Q: The target is a BolA family transcriptional regulator from Pseudomonadota.

Target sequence: MQLDLITQIKTKLESCFNYSEVKVSGDGRHFQAVIVSDDFLNKNRIARHKMVYEALGKSMESEIHALSIKTYTVSEWTNIE

Starting minibinder: NPNPQEPGPPILMGGKAAGFSLREAQAILRSWRRLLREETDPENRAFLRLMIRPARRIVRAIRRAQ

Here is the predicted structure of the unmutated complex.
């Protein structure tokens, strides 16, 4: 069943990162994710995009058209809240 | 840490045009190309080239349908 890609993306990201929080939303084709993890420490934006792509690309390549991401360390996330 | 927190262009999985306007696809392609022009690390540049490919395919597919 392909109806719950949001759950599949969320579960995949949770399995690949040592996360504090993972939020996923989307309309079935275009998705947005927020990932809070100290795995992103000392990683610039491109390196963080690469980490997320590698977490998803092998198993979800045919299912997701576009994924917008916002990545934070725990400290970065706390400064927003 | 303004740079790590800024949103980047969306990750495109494959080259399917469905759900994109031409304006959106062109903006995504421009964003990835800008990042490539600014990036010096070879591994990051290789990833950026990998992201440009599906964005180009989407733009081409939309233009072909018009």
């Amino acid at each position: 069943m392909q109806l719950d890609l949001i759950t599949q993306i969320k579960t995949k990201l949770e399995s690949c990162f040592n996360y504090s929080e993972v939020k996923v939303s989307g309309d079935g084709r275009h998705f947005q994710a927020v990932i809070v993890s100290d795995d992103f420490l000392n990683k610039n934006r491109i390196a963080r995009h690469k980490m997320v792509y590698e977490a998803l690309g092998k198993s979800m390549e045919s299912e997701i058209h576009a994924l917008s991401i916002k990545t934070y360390t725990v400290s970065e996330w706390t400064n927003i809240e | 840490n303004p740079n790590p927190q800024e949103p980047g262009p969306p990750i495109l999985m494959g080259g399917k045009a469905a759900g994109f306007s031409l304006r959106e696809a062109q903006a995504i392609l421009r964003s990835w190309r800008r990042l490539l022009r600014e990036e010096t690390d070879p591994e990051n540049r290789a990833f950026l080239r990998l992201m440009i490919r599906p964005a180009r395919r989407i733009v081409r597919a939309i233009r072909r349908a018009q």

All structures and outcomes here come from computed predictions, not from measurements of binding.

In the binder, loop residue Ile11 nestles against the target's His49, Val52, Tyr53 and Ile69, and Phe47 in helix 2 against its His49, Lys50 and Tyr53. Is I11A/F47L expected to keep, gain or lose binding?

A: It is likely to lose a great deal, and has no reliably predicted placement. Both side chains shrink, probably leaving a shared hydrophobic patch underfilled, though their effects cannot be separated.

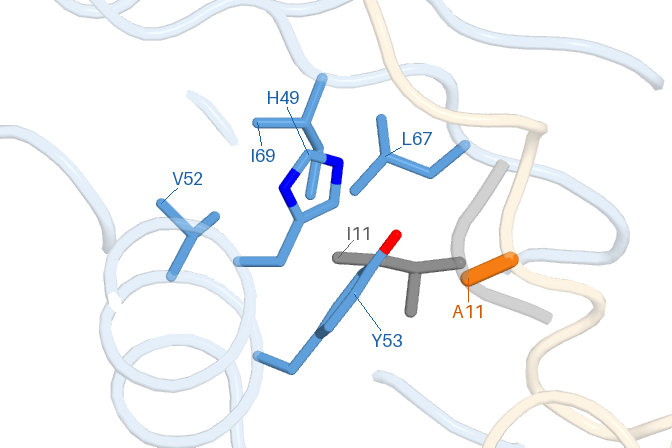
I11A near the target's His49, Val52, Tyr53 and Ile69, with the old side chain gray, the new one orange and target residues blue. Dashes in these pictures mark polar contacts in a single prediction; the description keeps to bonds found in a majority of the models.

Q: In helix 2, Glu43 grazes the target's Lys50 and Leu50 leans on its Tyr53. Does E43W/L50F leave predicted binding better or worse?

A: Worse. The new rings make much the same contacts, so the cause is unclear. Losing a negative charge near the target's lysine may matter.

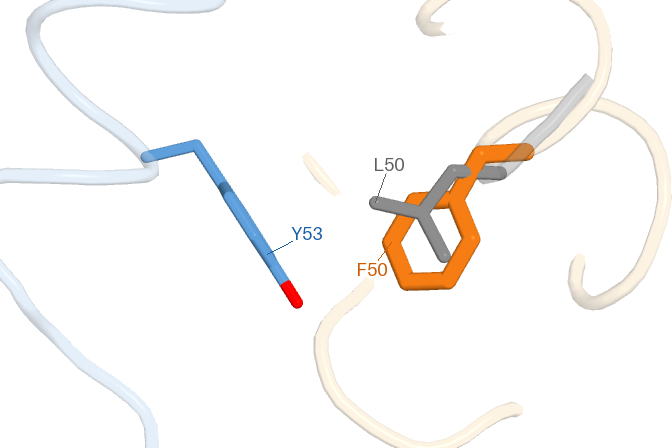
L50F beside the target's Tyr53.

Q: Loop residue Pro7 makes a backbone hydrogen bond to the target's Arg45. Does P7D/L50G, which also removes the leucine against Tyr53, help or hurt predicted binding?

A: Neither. Asp7 keeps that bond and adds contacts with the target's Ile69, Lys70 and Thr71, but Gly50 has no steady partner, and the binder's Leu12 slips off the target's Ala66. Gains and losses may cancel. The starting design remains the incumbent.

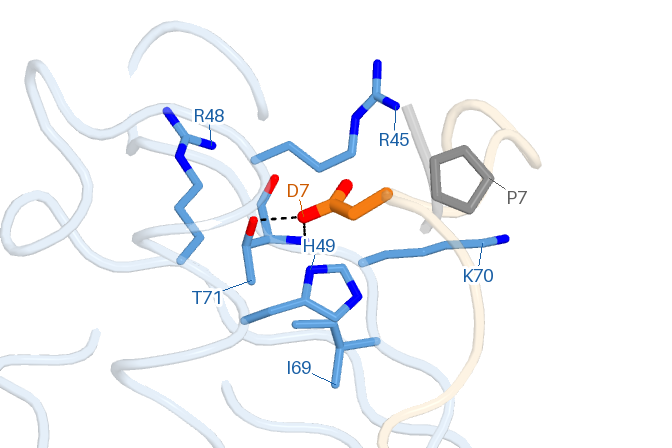
P7D with the target's Arg45, Ile69, Lys70 and Thr71.

Q: Loop residue Gly14 has no steady contact, and Leu35 in helix 1 rests on the target's Ile46. How does G14S/L35D compare with the incumbent in predicted affinity?

A: It outperforms it and becomes the incumbent. Asp35 stays against Ile46 and forms a salt bridge with the target's Arg45, while Ser14 bonds backbone to backbone with its His65. The binder's Glu39 gains a hydrogen bond to the target's Asn44, though Leu12 loosens from Ala66. Charge pairing plausibly helps, but either edit could be responsible.

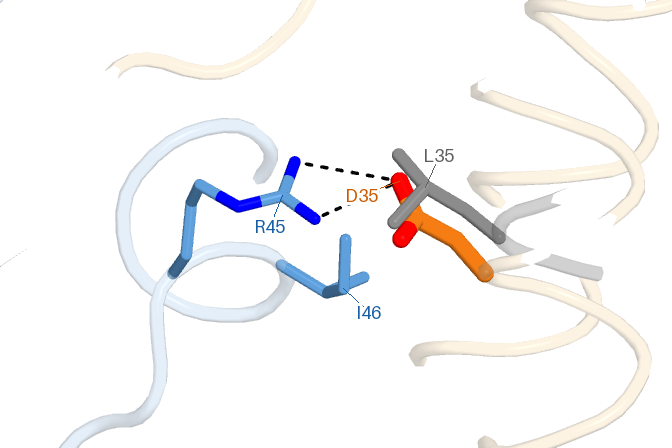
L35D beside the target's Arg45 and Ile46.

Q: Loop residue Leu12 brushes the target's His65 and Ala66, and Leu48 in helix 2 meets its Ile46. Is L12E/L48F likely to keep, gain or lose binding?

A: A large loss is predicted, with no dependable bound structure. Perhaps the loop needs its leucine, or the new ring crowds Ile46.

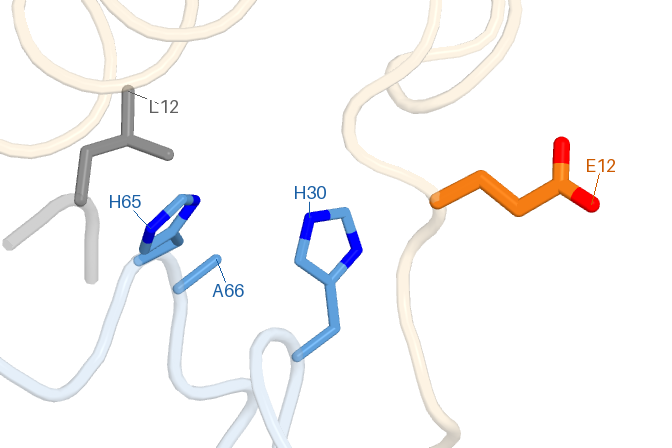
L12E overlaid on the earlier design's pose, near the target's His30, His65 and Ala66.

Q: Loop residue Pro10 lies against the target's Ser68, and Phe47 covers its His49, Lys50 and Tyr53. Is modelled binding better or worse with P10G/F47K?

A: Much worse, and where the binder sits becomes uncertain. Glycine may slacken the loop, while lysine replaces a ring with a positive charge beside the target's own Lys50.

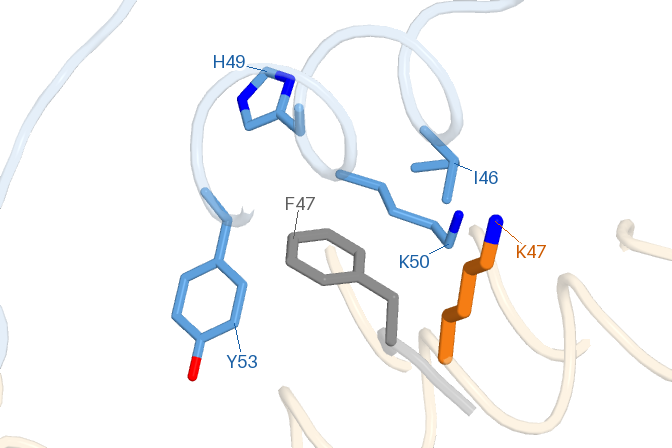
F47K overlaid on the earlier design's pose, near the target's Ile46, His49, Lys50 and Tyr53.

Q: Loop residue Pro9 hydrogen-bonds through its backbone to the target's His49, which Phe47 also touches. Is P9N/F47Y expected to help or hurt?

A: It hurts. The old contacts survive, Asn9 adds a backbone bond with the target's Ile69, and Tyr47 hydrogen-bonds to His49, but Ser14 loses its backbone bond with His65. The new bonds may not repay the cost of a looser loop or a partly buried hydroxyl.

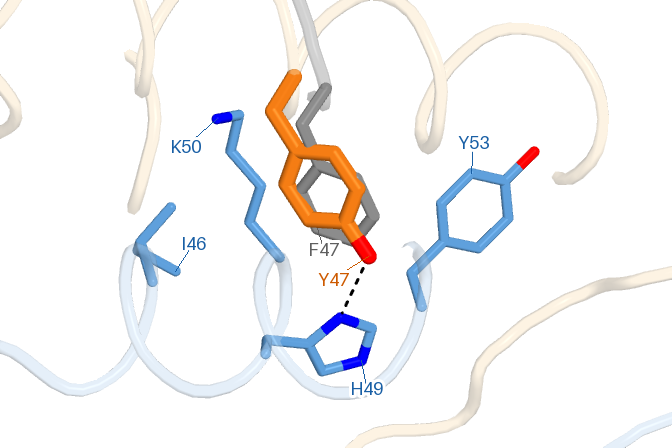
F47Y among the target's Ile46, His49, Lys50 and Tyr53.

Q: With Leu12 skimming the target's His65 and Ala66, and Leu48 against its Ile46, how does the expected affinity of L12F/L48T compare with the incumbent's?

A: It falls short. Phe12 settles onto Ala66 and the binder's Glu39 reaches Ile46, but Thr48 hardly meets Ile46. Leucine may simply fit that spot better than either threonine or phenylalanine.

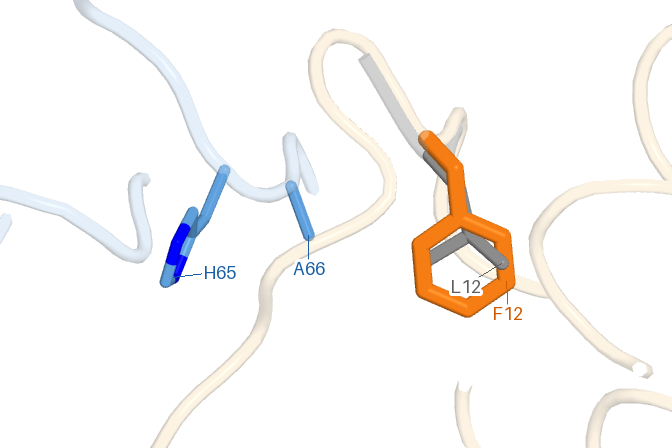
L12F beside the target's His65 and Ala66.

Q: In the incumbent, Glu43 forms a salt bridge with the target's Lys50, beside Phe47's patch. Should E43L/F47W keep, gain or lose binding?

A: It is likely to lose binding. Trp47 extends the patch to the target's Ile46, but Leu43 cannot form the bridge, and Ser14's backbone bond with His65 goes. The missing charge is a plausible cause, as with E43W, though tryptophan may also be too bulky.

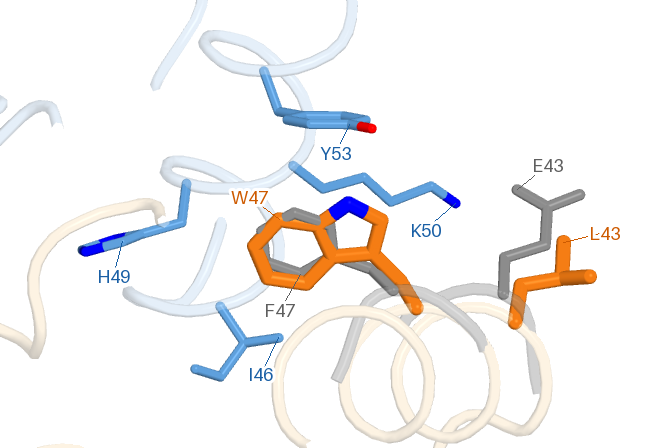
F47W and E43L with the target's Ile46, His49, Lys50 and Tyr53.

Q: Loop residue Met13 touches the target's Tyr53, Leu56, Glu61 and Ile64 and pairs backbones with its His65. Thr40, in another loop, has no steady contact. Is predicted binding better or worse with M13F/T40R?

A: Better, so both edits carry forward. Phe13 keeps the backbone pairing and lies against Tyr53, Leu56, Ile64 and His65, although Ser14's backbone bond lapses. Arg40 finds no lasting partner. A rigid ring filling this largely hydrophobic site is the likelier explanation, but it is not tried alone.

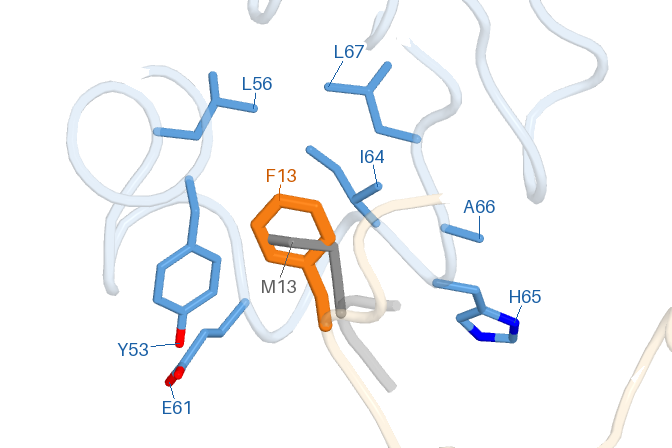
M13F among the target's Tyr53, Leu56, Glu61, Ile64 and His65.

Q: Ile11 fills the site around the target's Val52 and Ile69 and pairs backbones with its Leu67, while Leu50 now only grazes its Tyr53. Does I11R/L50I help or hurt in the prediction?

A: It hurts badly. The binder sits differently, and neither new residue holds a contact. Since even glycine is tolerated at position 50 alongside P7D, the charged arginine in a hydrophobic site is the stronger suspect.

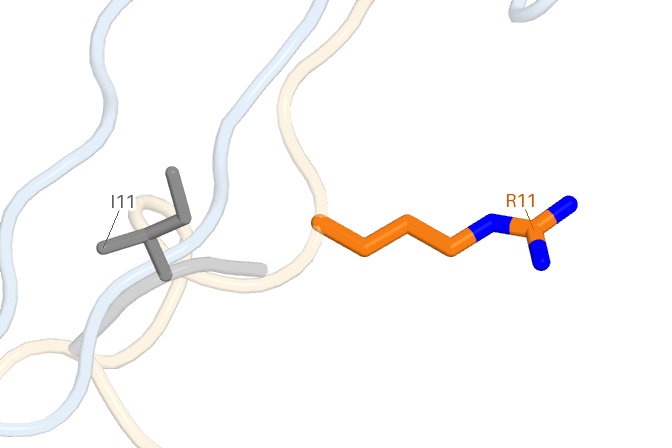
I11R, with the old binder overlaid on the new pose and no target residue close enough to draw.

Q: Leu12 lightly touches the target's Tyr53, His65 and Ala66, and Phe13 occupies the site by its Leu56 and Ile64. How does L12R/F13R compare in predicted affinity?

A: It falls far short of the incumbent. The binder shifts, leaving Arg12 unpartnered and Arg13 against the target's Trp77, salt-bridged to its Glu81. The original site probably cannot accommodate the charge.

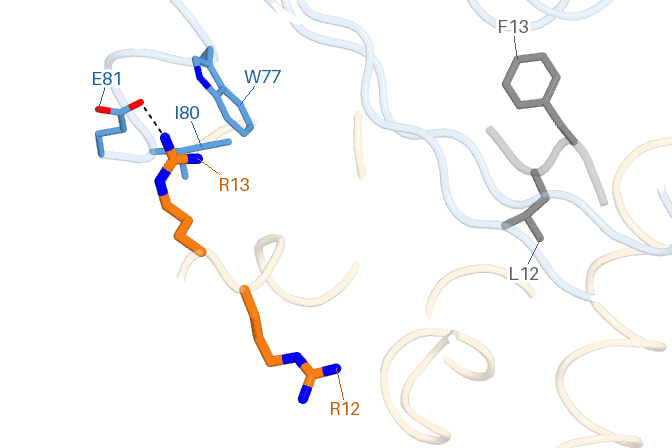
F13R and L12R near the target's Trp77, Ile80 and Glu81, with the old binder overlaid on the new pose.

Q: Pro9's backbone bonds to the target's His49, and loop residue Glu39 hydrogen-bonds to its Asn44. Is P9G/E39N expected to keep, gain or lose binding?

A: It is likely to lose heavily. Both bonds fade to glancing contacts, and the binder's Asn44 leaves the target's Ala47. Proline may hold the loop in shape, and asparagine may be too short to replace Glu39.

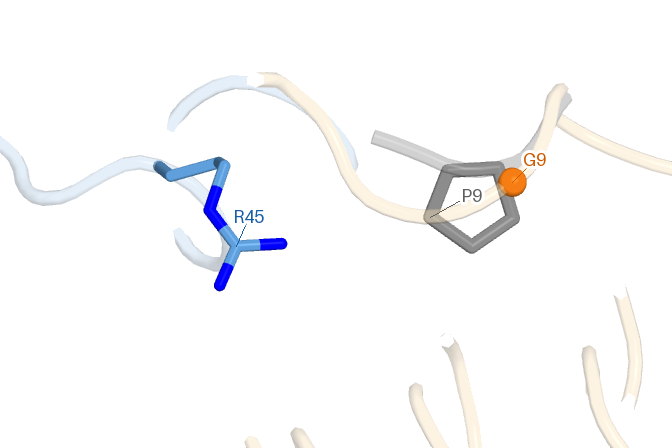
P9G near the target's Arg45.

Q: L12S/F13D replaces the leucine skimming the target's Ala66 and the ring against its Tyr53, Leu56 and Ile64. Is predicted binding better or worse?

A: Far worse. The binder is repositioned, and neither new residue has a steady contact. Both charge signs now fare poorly at position 13, suggesting a need for hydrophobic bulk, although position 12 changes each time too.

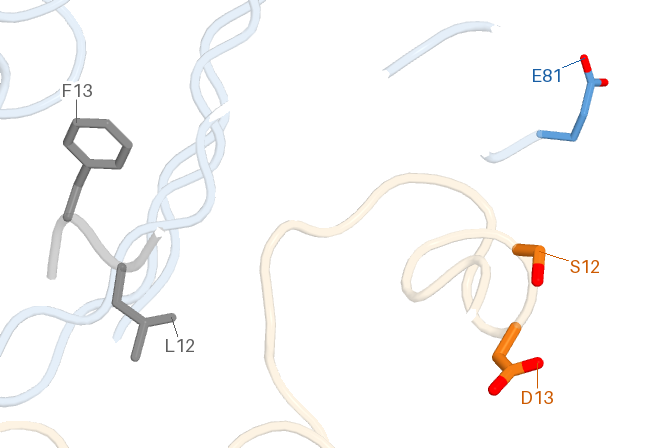
F13D and L12S near the target's Glu81, with the old binder overlaid on the new pose.

Q: Pro9 bonds to the target's His49, and loop residue Ala18 brushes its Arg29, His30 and His65. Is P9K/A18L predicted to help or hurt?

A: It hurts greatly. The binding arrangement changes, with no stable contact for either new residue. Losing proline's stiffness would fit the asparagine and glycine results, but Leu18 could contribute.

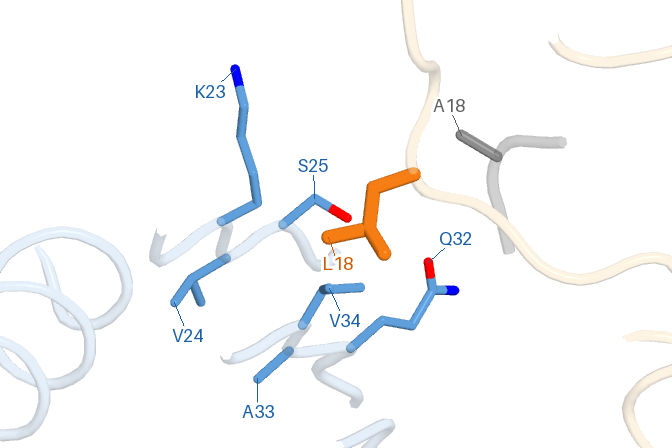
A18L near the target's Lys23, Val24, Ser25 and Gln32, with the old binder overlaid on the new pose.

Q: Pro54 and Arg56 in helix 2 have no steady target contact. How does P54L/R56E compare with the incumbent in computed affinity?

A: It outperforms it and takes its place. Neither new residue engages the target, but the binder's Leu50 again rests on the target's Tyr53. Direct contacts at the edited positions cannot explain this. Proline disrupts helical hydrogen bonding, so removing it may steady helix 2, and the charge reversal could also matter.

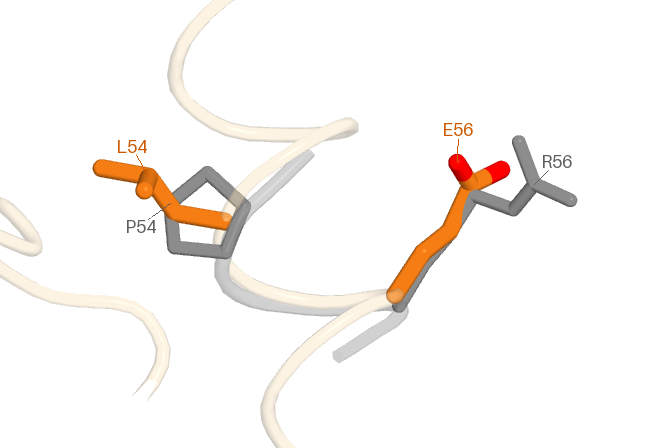
P54L and R56E, with no target residue close enough to draw.

Q: Pro2, near the N-terminus, has no steady contact, and Ala18 now makes a backbone hydrogen bond to the target's His30. Is P2A/A18L likely to keep, gain or lose binding?

A: It is predicted to keep it, so the incumbent stays. Ala2 reaches the target's Arg45 and Ile46. Leu18 keeps the His30 bond, adds one to His65 and leans on Arg29 and His65, without net benefit. Its tolerance here points toward P9K as the earlier problem, though the background differs.

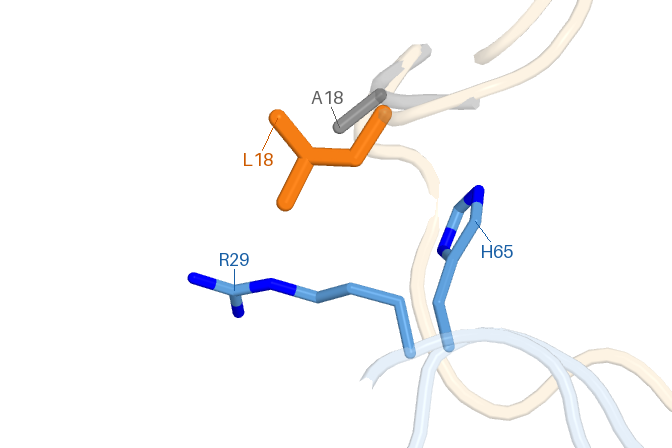
A18L beside the target's Arg29 and His65.

Q: Loop residues Glu6 and Gly8 only graze the target's Arg45. Does E6K/G8A leave expected binding better or worse?

A: Much worse, with no trustworthy placement. Such light contacts explain little. Lysine may repel Arg45, or the loop may need a backbone shape that favors glycine.

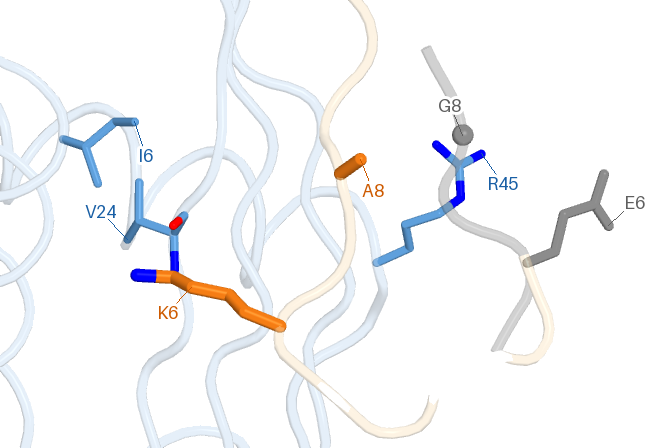
E6K and G8A overlaid on the earlier design's pose, near the target's Ile6, Val24 and Arg45.

Q: Which design is best overall?

A: The one carrying M13F/G14S/L35D/T40R/P54L/R56E. Its interface is confidently modelled, and its predicted binding is far better than the start's.

Final sequence: NPNPQEPGPPILFSGKAAGFSLREAQAILRSWRRDLREERDPENRAFLRLMIRLAERIVRAIRRAQ

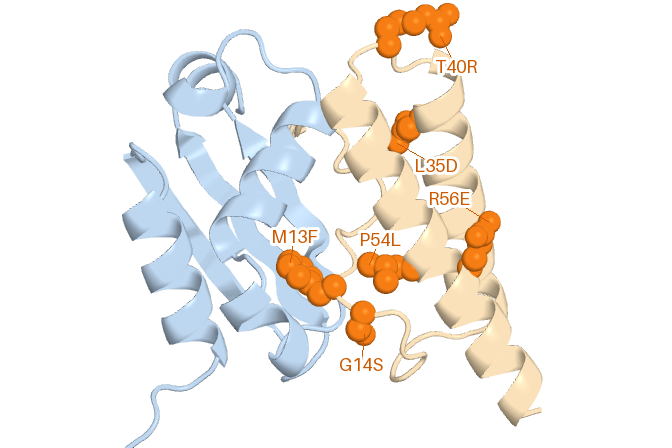
The final complex, with the target pale blue, the binder pale orange and side chains that differ from the start as orange spheres.

Q: What does this target want from a binder?

A: With the caution that every edit comes paired, the predictions favor hydrophobic side chains around the target's His49 and Tyr53. The binder's Ile11 and Phe13 reach in from the loop, which pairs backbones with the target's Leu67 and His65. Phe47 fares better than smaller, charged or other aromatic replacements, with Trp32, Leu50 and Met51 completing the patch. Leu48 covers the target's Ile46.

At the rim, the predictions favor acidic binder residues: Asp35 for the target's Arg45, Glu39 for its Asn44 and Glu43 for its Lys50. They also favor keeping the loop's Glu6, Gly8, Pro9, Pro10 and Leu12, and a helix 2 without Pro54. They weigh against charges at binder positions 11, 13 and 47, and against trading loop prolines 9 and 10 for flexible residues, even when new contacts appear.